# Substitutions in a minibinder against rubrerythrin

The target is rubrerythrin from Halanaerobiales, possibly a single domain of it. Rubrerythrins are non-heme iron proteins associated with oxidative stress defense.

Target sequence: MFTSRLKGIEALEMAKNIEKDGFEFYQEQADRVDDDLKKLFLKLANDEKDHYKRFEELKHDHKKKTGEEDDYVYEPEVSAYLRVLVESTIFPEKAIKSFNNLDSILNFAIQAEKDSILFYQELLKYNKGRTAEVLTRLIKEEKTHLLDLTKYKADLK

Starting binder, 74 residues: QSLFSLTEEEKEFIRKIFKKFFGMSKEELKKALANPEYPYISLKVRAFIKYVLKERGIDNVTDEELDEYIKMFQ

The predicted pose of the binder on its target:
């Protein structure tokens, strides 16, 4: 429990995987929804694809500038928090397979966007320079995703 | 009963996470778990319970078992 600690490179890899899973989710769900929501999901998928590329670049740059032994290590509580956010964002197969209506799809998407924002906000506390600038921009973009999804959900009534 | 028990260390670890990262006191967590309109917090508590159990070597926890574990925070 208290011995599992993340390195900086591992946290960037986790962020990259969040974006990959988000892309796959929005792409897959876009095939199952109507015109307006389909258009929104495809836009979100495209944004997630761009975010994935940005984390690849950050990870590559991090490896070039930081040796493995010089990489910072997150505190155990922070590491657990970050790991659980990733696990919650990529819901267990049971939860994903139970998406049989639009409301549950939107609720999952909204929850995933909140968890991504929380994840990146925590990373921002430990990063400076270019990485902090990218994280700040990505947080703003994820907040826009959250607003678009919550607005669409509210308009369904 | 002891099969669905978290240690005091495990419970305190989870409470610390919710206080530090979600800004929730012990009593706020208890209230949130009782409120069906806030499934987000319940889902997170379940995820952290799975995490601490996995660290103890316990995998394959069912939803019914998680229902019992979560009572320790109610």
């Amino acid at each position: 429990m208290f011995t599992s600690r993340l390195k900086g490179i591992e946290a960037l890899e986790m962020a990259k995987n969040i974006e990959k899973d988000g892309f796959e989710f929005y792409q897959e769900q876009a095939d199952r929804v109507d015109d307006d929501l389909k258009k929104l999901f495809l836009k979100l998928a495209n944004d997630e694809k761009d975010h994935y590329k940005r984390f690849e670049e950050l990870k590559h740059d991090h490896k070039k500038k930081t040796g493995e032994e010089d990489d910072y290590v997150y505190e155990p509580e922070v590491s657990a928090y970050l790991r659980v956010l990733v696990e919650s964002t990529i819901f267990p197969e049971k939860a994903i397979k139970s998406f049989n209506n639009l409301d549950s799809i939107l609720n999952f998407a909204i929850q995933a966007e909140k968890d991504s924002i929380l994840f990146y906000q925590e990373l921002l506390k430990y990063n400076k320079g270019r990485t902090a600038e990218v994280l700040t921009r990505l947080i703003k973009e994820e907040k826009t995703h959250l607003l678009d999804l919550t607005k669409y959900k509210a308009d369904l009534k | 009963q002891s099969l669905f028990s978290l240690t005091e260390e495990e419970k305190e670890f989870i409470r610390k996470i919710f206080k530090k990262f979600f800004g929730m006191s012990k009593e706020e967590l208890k209230k949130a778990l009782a409120n069906p309109e806030y499934p987000y917090i319940s889902l997170k508590v379940r995820a952290f319970i799975k995490y601490v159990l996995k660290e103890r070597g316990i995998d394959n926890v069912t939803d019914e078992e998680l229902d019992e574990y979560i009572k320790m925070f109610q």

The target's site centers on a helical stretch from P76 to T89, where Y81, V84 and L85 offer a hydrophobic surface. Helical residues Q111, D115, L118 and E122 lie alongside, and M1, F2 and S4 contribute an N-terminal loop. The binder meets this site with helices 1 and 3.

All structures and binding effects here are computed estimates that await experimental confirmation. Each design is built on and compared with the best so far, the working design, which is initially the starting binder.

## Design 1: K44R and E55K

The modeled complex suggests that K44R with E55K greatly loosens binding. In helix 3, K44 lies against target S88 and forms a salt bridge with D115, while E55 grazes target M1 and S4. The variant cannot be placed reliably, so its contacts offer no explanation.

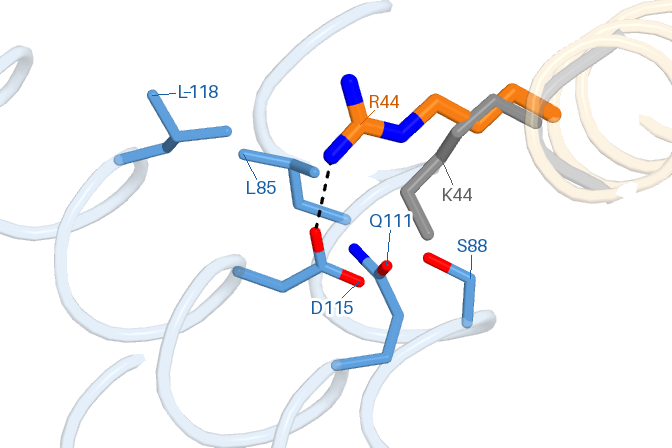
K44R near target S88 and D115, with the old side chain gray, the new one orange and target residues blue. Here and below, any dashes link polar atoms that lie close in one sampled model; the text follows the consensus of the predictions, so the two can differ.

## Design 2: F21L and K44R

Should the binder carry F21L and K44R, its predicted affinity falls. In helix 1, F21 reaches target E77, V78, Y81 and E122, whereas leucine retains only Y81. R44 keeps the salt bridge to target D115, contacts L85 and hydrogen-bonds to T89. The reduced packing at 21 is the likelier cause, though the pair cannot prove it.

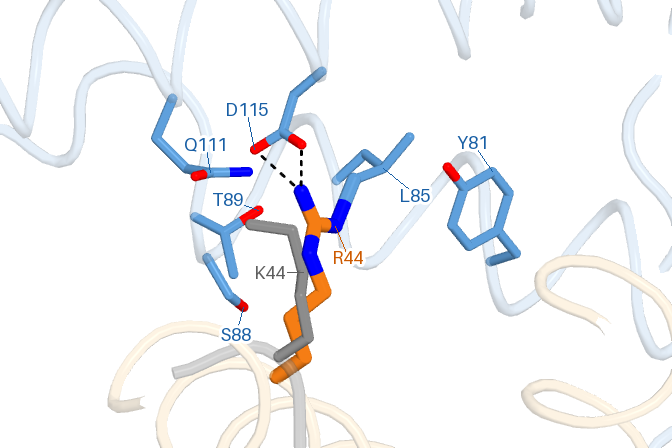
K44R with target L85, T89 and D115.

## Design 3: E9K and K20H

E9K and K20H together produce much looser predicted binding. In helix 1, E9 rests against target M1, while its lysine replacement only brushes F2. K20 hardly reaches target E77, but histidine contacts V78 and hydrogen-bonds to E122. These modest shifts do not readily explain so large a loss.

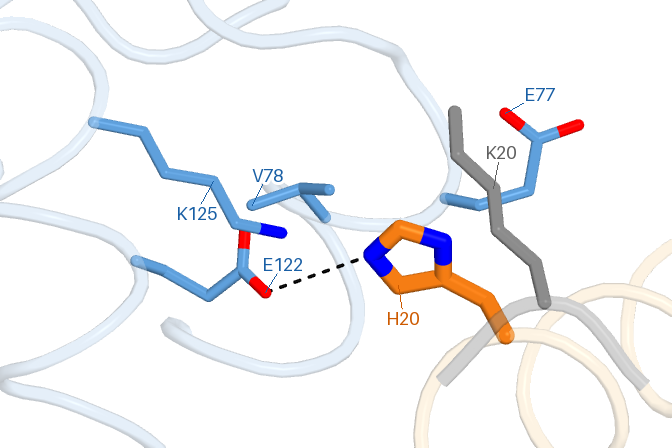
K20H with target E77, V78 and E122.

## Design 4: F21D and F48V

Modeling suggests that F21D with F48V sharply weakens binding. Both rings normally contact target Y81, with F48 in helix 3 also covering V84. No dependable binding mode emerges. Plausibly, aspartate is unwelcome near target E77 and E122, and valine leaves a gap.

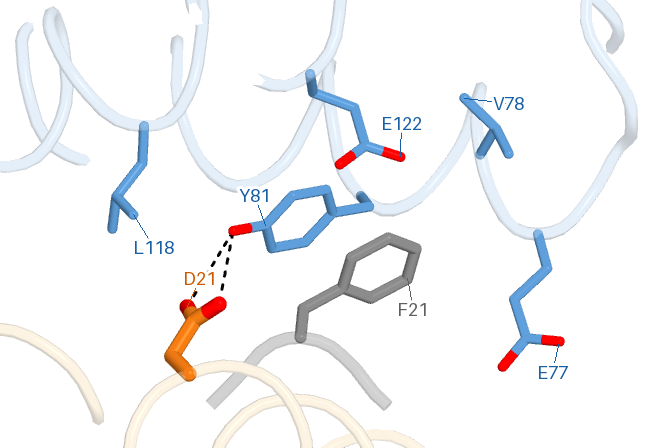
F21D among target E77, V78, Y81 and E122.

## Design 5: F48L

With F48L alone, affinity is expected to rise. Leucine gives up target Y81 but keeps V84, which binder K44 and A47 now contact too. A smaller hydrophobic side chain may let helix 3 settle more closely around that valine. F48L enters the working design.

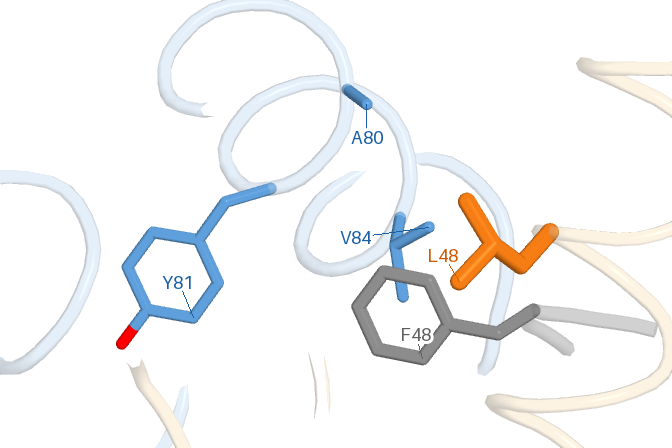
F48L with target A80, Y81 and V84.

## Design 6: F21G and Y51F

F21G and Y51F produce far looser modeled binding than the working design. Glycine replaces the ring's broad contact with just a backbone hydrogen bond to target Y81. In helix 3, F51 still meets target S4, A80 and R83 but lacks tyrosine's hydrogen bond to the S4 backbone. Either loss could matter, and new contacts from binder I17 and F22 apparently do not compensate.

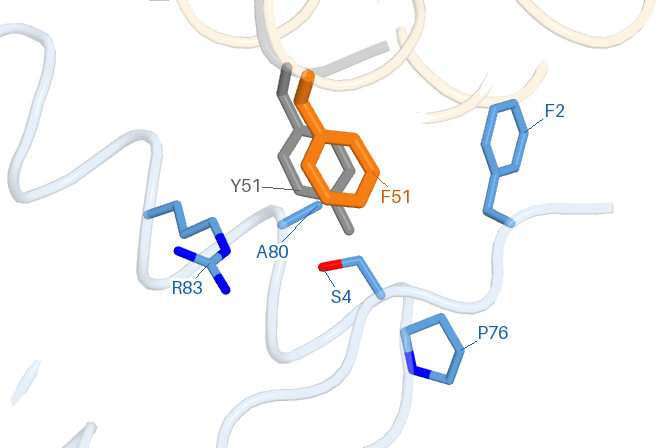
Y51F with target S4, A80 and R83.

## Design 7: K16H and I17D

The model suggests that K16H with I17D greatly loosens binding. Both helix 1 residues contact target E77, K16 through a salt bridge. The variant's placement is uncertain, but weakening a positive charge and adding a negative one beside a glutamate is probably unfavorable.

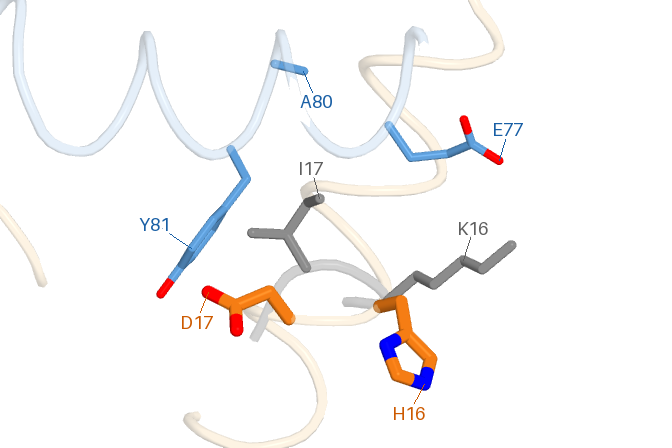
K16H and I17D near target E77 and Y81.

## Design 8: F21W and A47S

Should the binder carry F21W and A47S, its computed affinity drops. Tryptophan retains target E77, V78 and Y81 but misses E122. In helix 3, serine trades alanine's contacts with target V84 and S88 for a hydrogen bond to E87. Binder F22 gains target V84 and L85, yet the bulkier ring, the polar serine or both seem to fit less well.

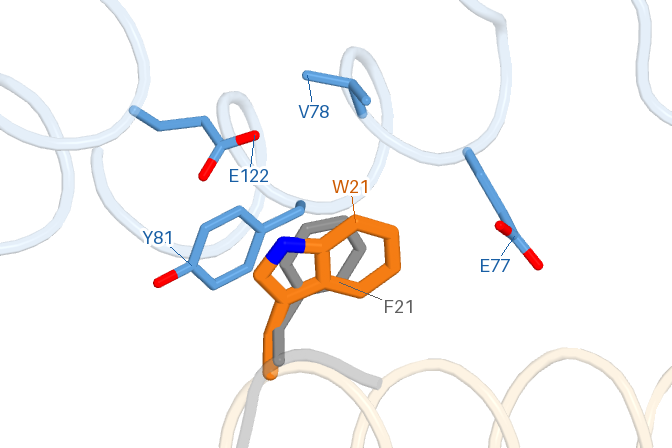
F21W among target E77, V78, Y81 and E122.

## Design 9: I17Y and V52I

I17Y and V52I produce much weaker predicted binding. I17 lies against target E77, and V52 in helix 3 against target F2. Both substitutions add bulk, so crowding is possible, but there is no trustworthy complex to check.

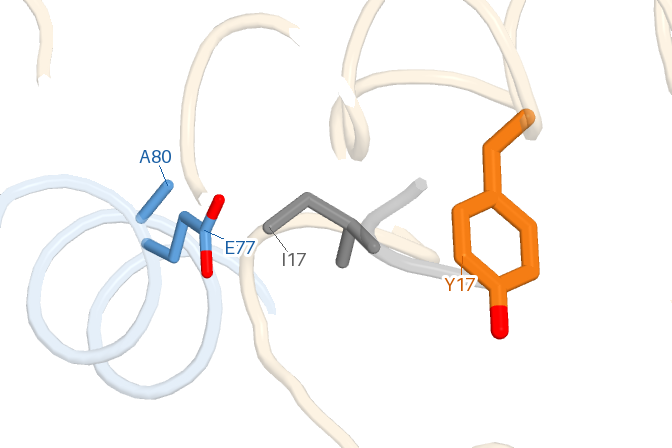
I17Y laid onto the earlier design's pose, with target E77 and A80.

## Design 10: F21L and Y51F

The calculation suggests that F21L with Y51F loosens binding severely. The pair removes the ring beside target Y81 and the hydroxyl that bonds to the target S4 backbone. The variant finds no convincing pose, and the two effects cannot be separated.

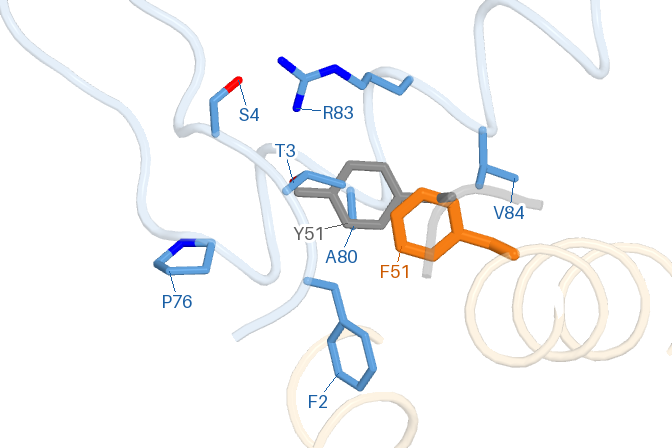
Y51F near target S4, A80 and R83.

## Design 11: F13L and K44P

With F13L and K44P, expected affinity falls steeply. In helix 1, L13 keeps target F2 and E77 but loses A80. Proline only skims target V84, giving up lysine's hydrogen bonds to S88 and T89 and its salt bridge to D115. It may also distort helix 3, consistent with binder Y40 losing its packing against target D115.

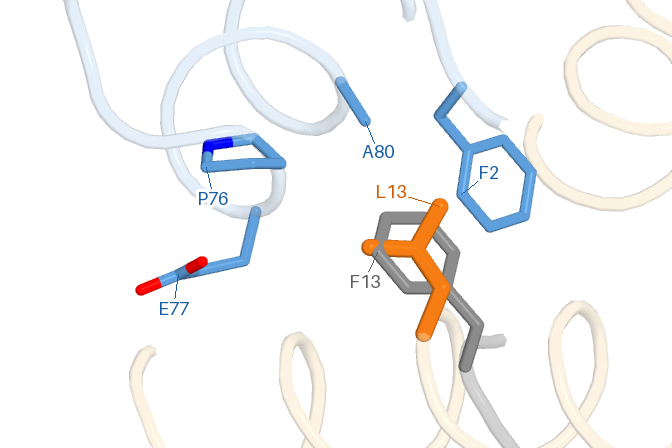
F13L with target F2, E77 and A80.

## Design 12: Y40I

Y40I alone produces far looser predicted binding. In helix 3, Y40 lies against target Q111 and D115 and hydrogen-bonds to the latter, while isoleucine reaches only Q111. Binder F21 also loses target E122, and A47 loses S88. Tyrosine's reach and hydroxyl probably help anchor this end of the interface.

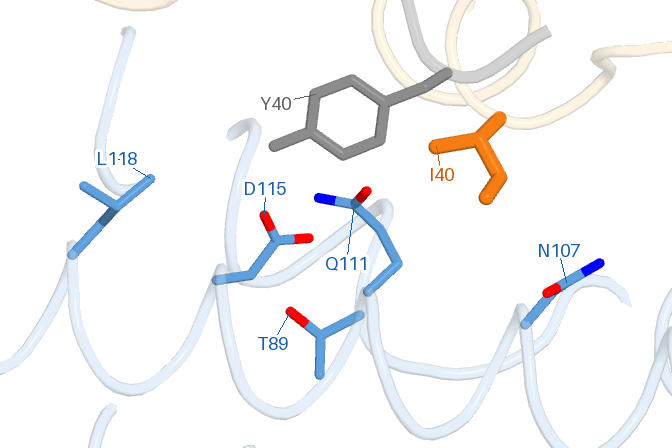
Y40I with target Q111 and D115.

## Design 13: K44F and E55Q

The modeled complex suggests that K44F with E55Q tightens binding. Phenylalanine exchanges lysine's polar bonds, including the salt bridge to target D115, for contact with Y81, V84 and L85. Q55 only grazes target S4, where glutamate touched F2 and S4. Binder F13 gains target P76 and I17 gains Y81, while K16 loses its bridge to E77.

Covering the hydrophobic patch is the likely benefit, though neither substitution is tested alone. Both join the working design.

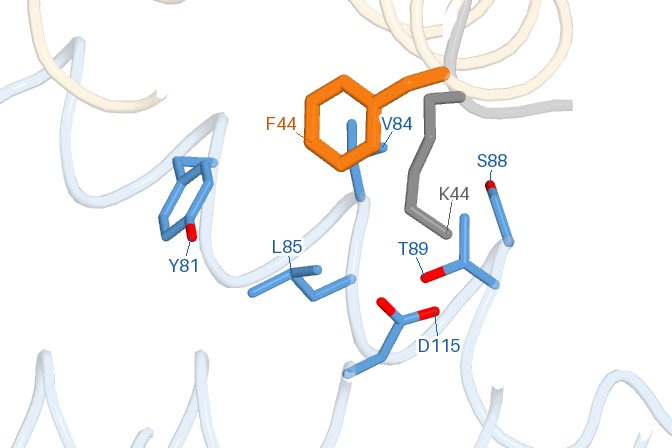
K44F with target Y81, V84, L85 and D115.

## Design 14: F21L

Should the binder carry F21L by itself, its predicted affinity falls sharply. Leucine again keeps target Y81 while losing E77, V78 and E122. New bonds from binder K20 to target E75 and from Y51 to T3 do not offset this. The substitution is now isolated, and hydrophobicity without the ring's reach appears insufficient.

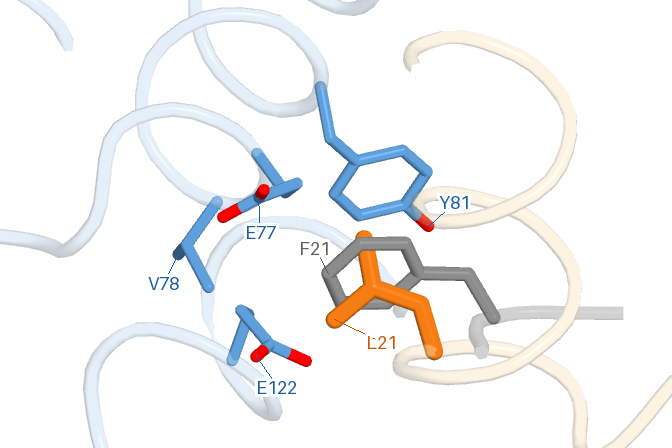
F21L among target E77, V78, Y81 and E122.

## Design 15: F21Y

F21Y produces roughly equivalent predicted binding. Tyrosine keeps target Y81 and E122 and adds a hydrogen bond to E122, but loses E77 and V78. Binder I17 and F22 also leave target Y81, while Y40 gains T89. Gains and losses seem to cancel, and the working design keeps F21.

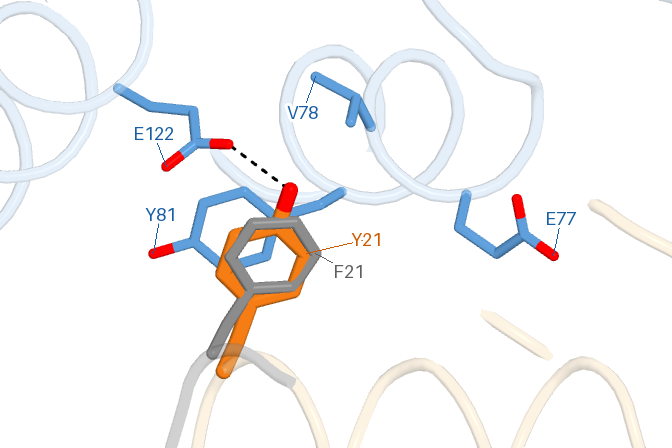
F21Y among target E77, V78, Y81 and E122.

## Design 16: L43I and A47G

Modeling suggests that L43I with A47G tightens binding. In helix 3, L43 has no persistent target contact, but isoleucine rests against target S88. Glycine turns alanine's contact with target V84 into a light touch on V84 and S88, and binder Y40 gains target T89. Removing the methyl may let the helix approach differently, though credit belongs to the pair. Both are kept.

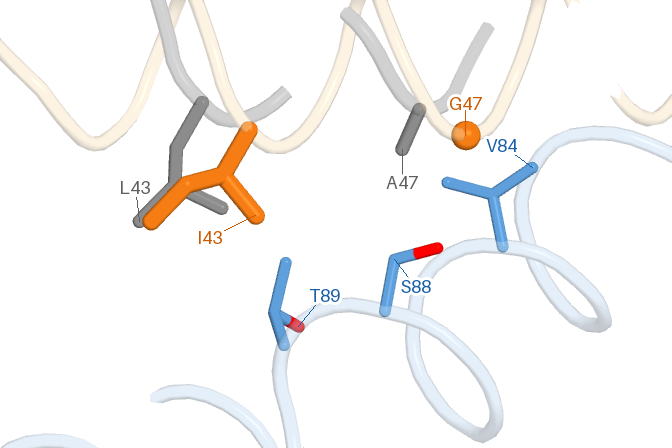
L43I and A47G with target V84, S88 and T89.

## The final design

Design 16 is the best overall, carrying L43I, K44F, A47G, F48L and E55Q. It is predicted to bind far better than the starting binder, with a confidently modeled interface.

Final sequence: QSLFSLTEEEKEFIRKIFKKFFGMSKEELKKALANPEYPYISIFVRGLIKYVLKQRGIDNVTDEELDEYIKMFQ

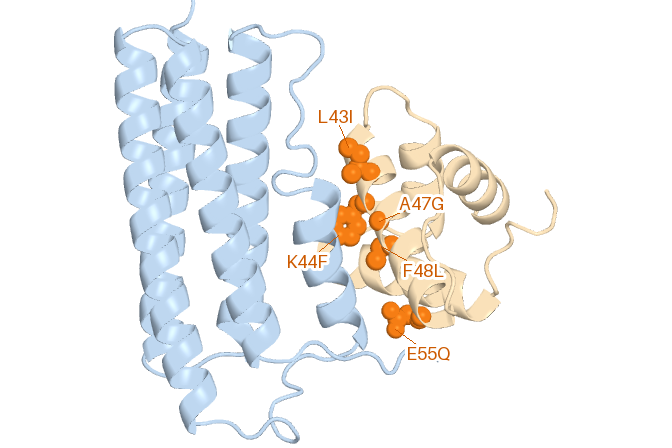
The whole final complex, with the target pale blue, the binder pale orange and side chains that differ from the start as orange spheres.

## What this target wants from a binder

The predictions favor hydrophobic coverage of target Y81, V84 and L85. Phenylalanine at binder position 44, introduced with Q55, spans that patch, and leucine suits position 48 better than phenylalanine. Isoleucine at 43 with glycine at 47 is favored beside target S88.

Binder position 21 prefers phenylalanine or tyrosine near target Y81 and E122, and position 40 favors a tyrosine that can hydrogen-bond to target D115. Binder F13 and I17 beside target E77, Y51 against A80 and R83, and V52 against F2 are reasonable to keep, although they were only changed in pairs.

The clearest substitutions to avoid are F21L and Y40I, each predicted to be very costly alone. Paired substitutions also caution against aspartate near target E77, proline or arginine at binder position 44, and glycine or tryptophan at 21. Extra hydrogen bonds do not reliably improve predicted binding here, and salt bridges can be given up in a design that covers the hydrophobic patch well.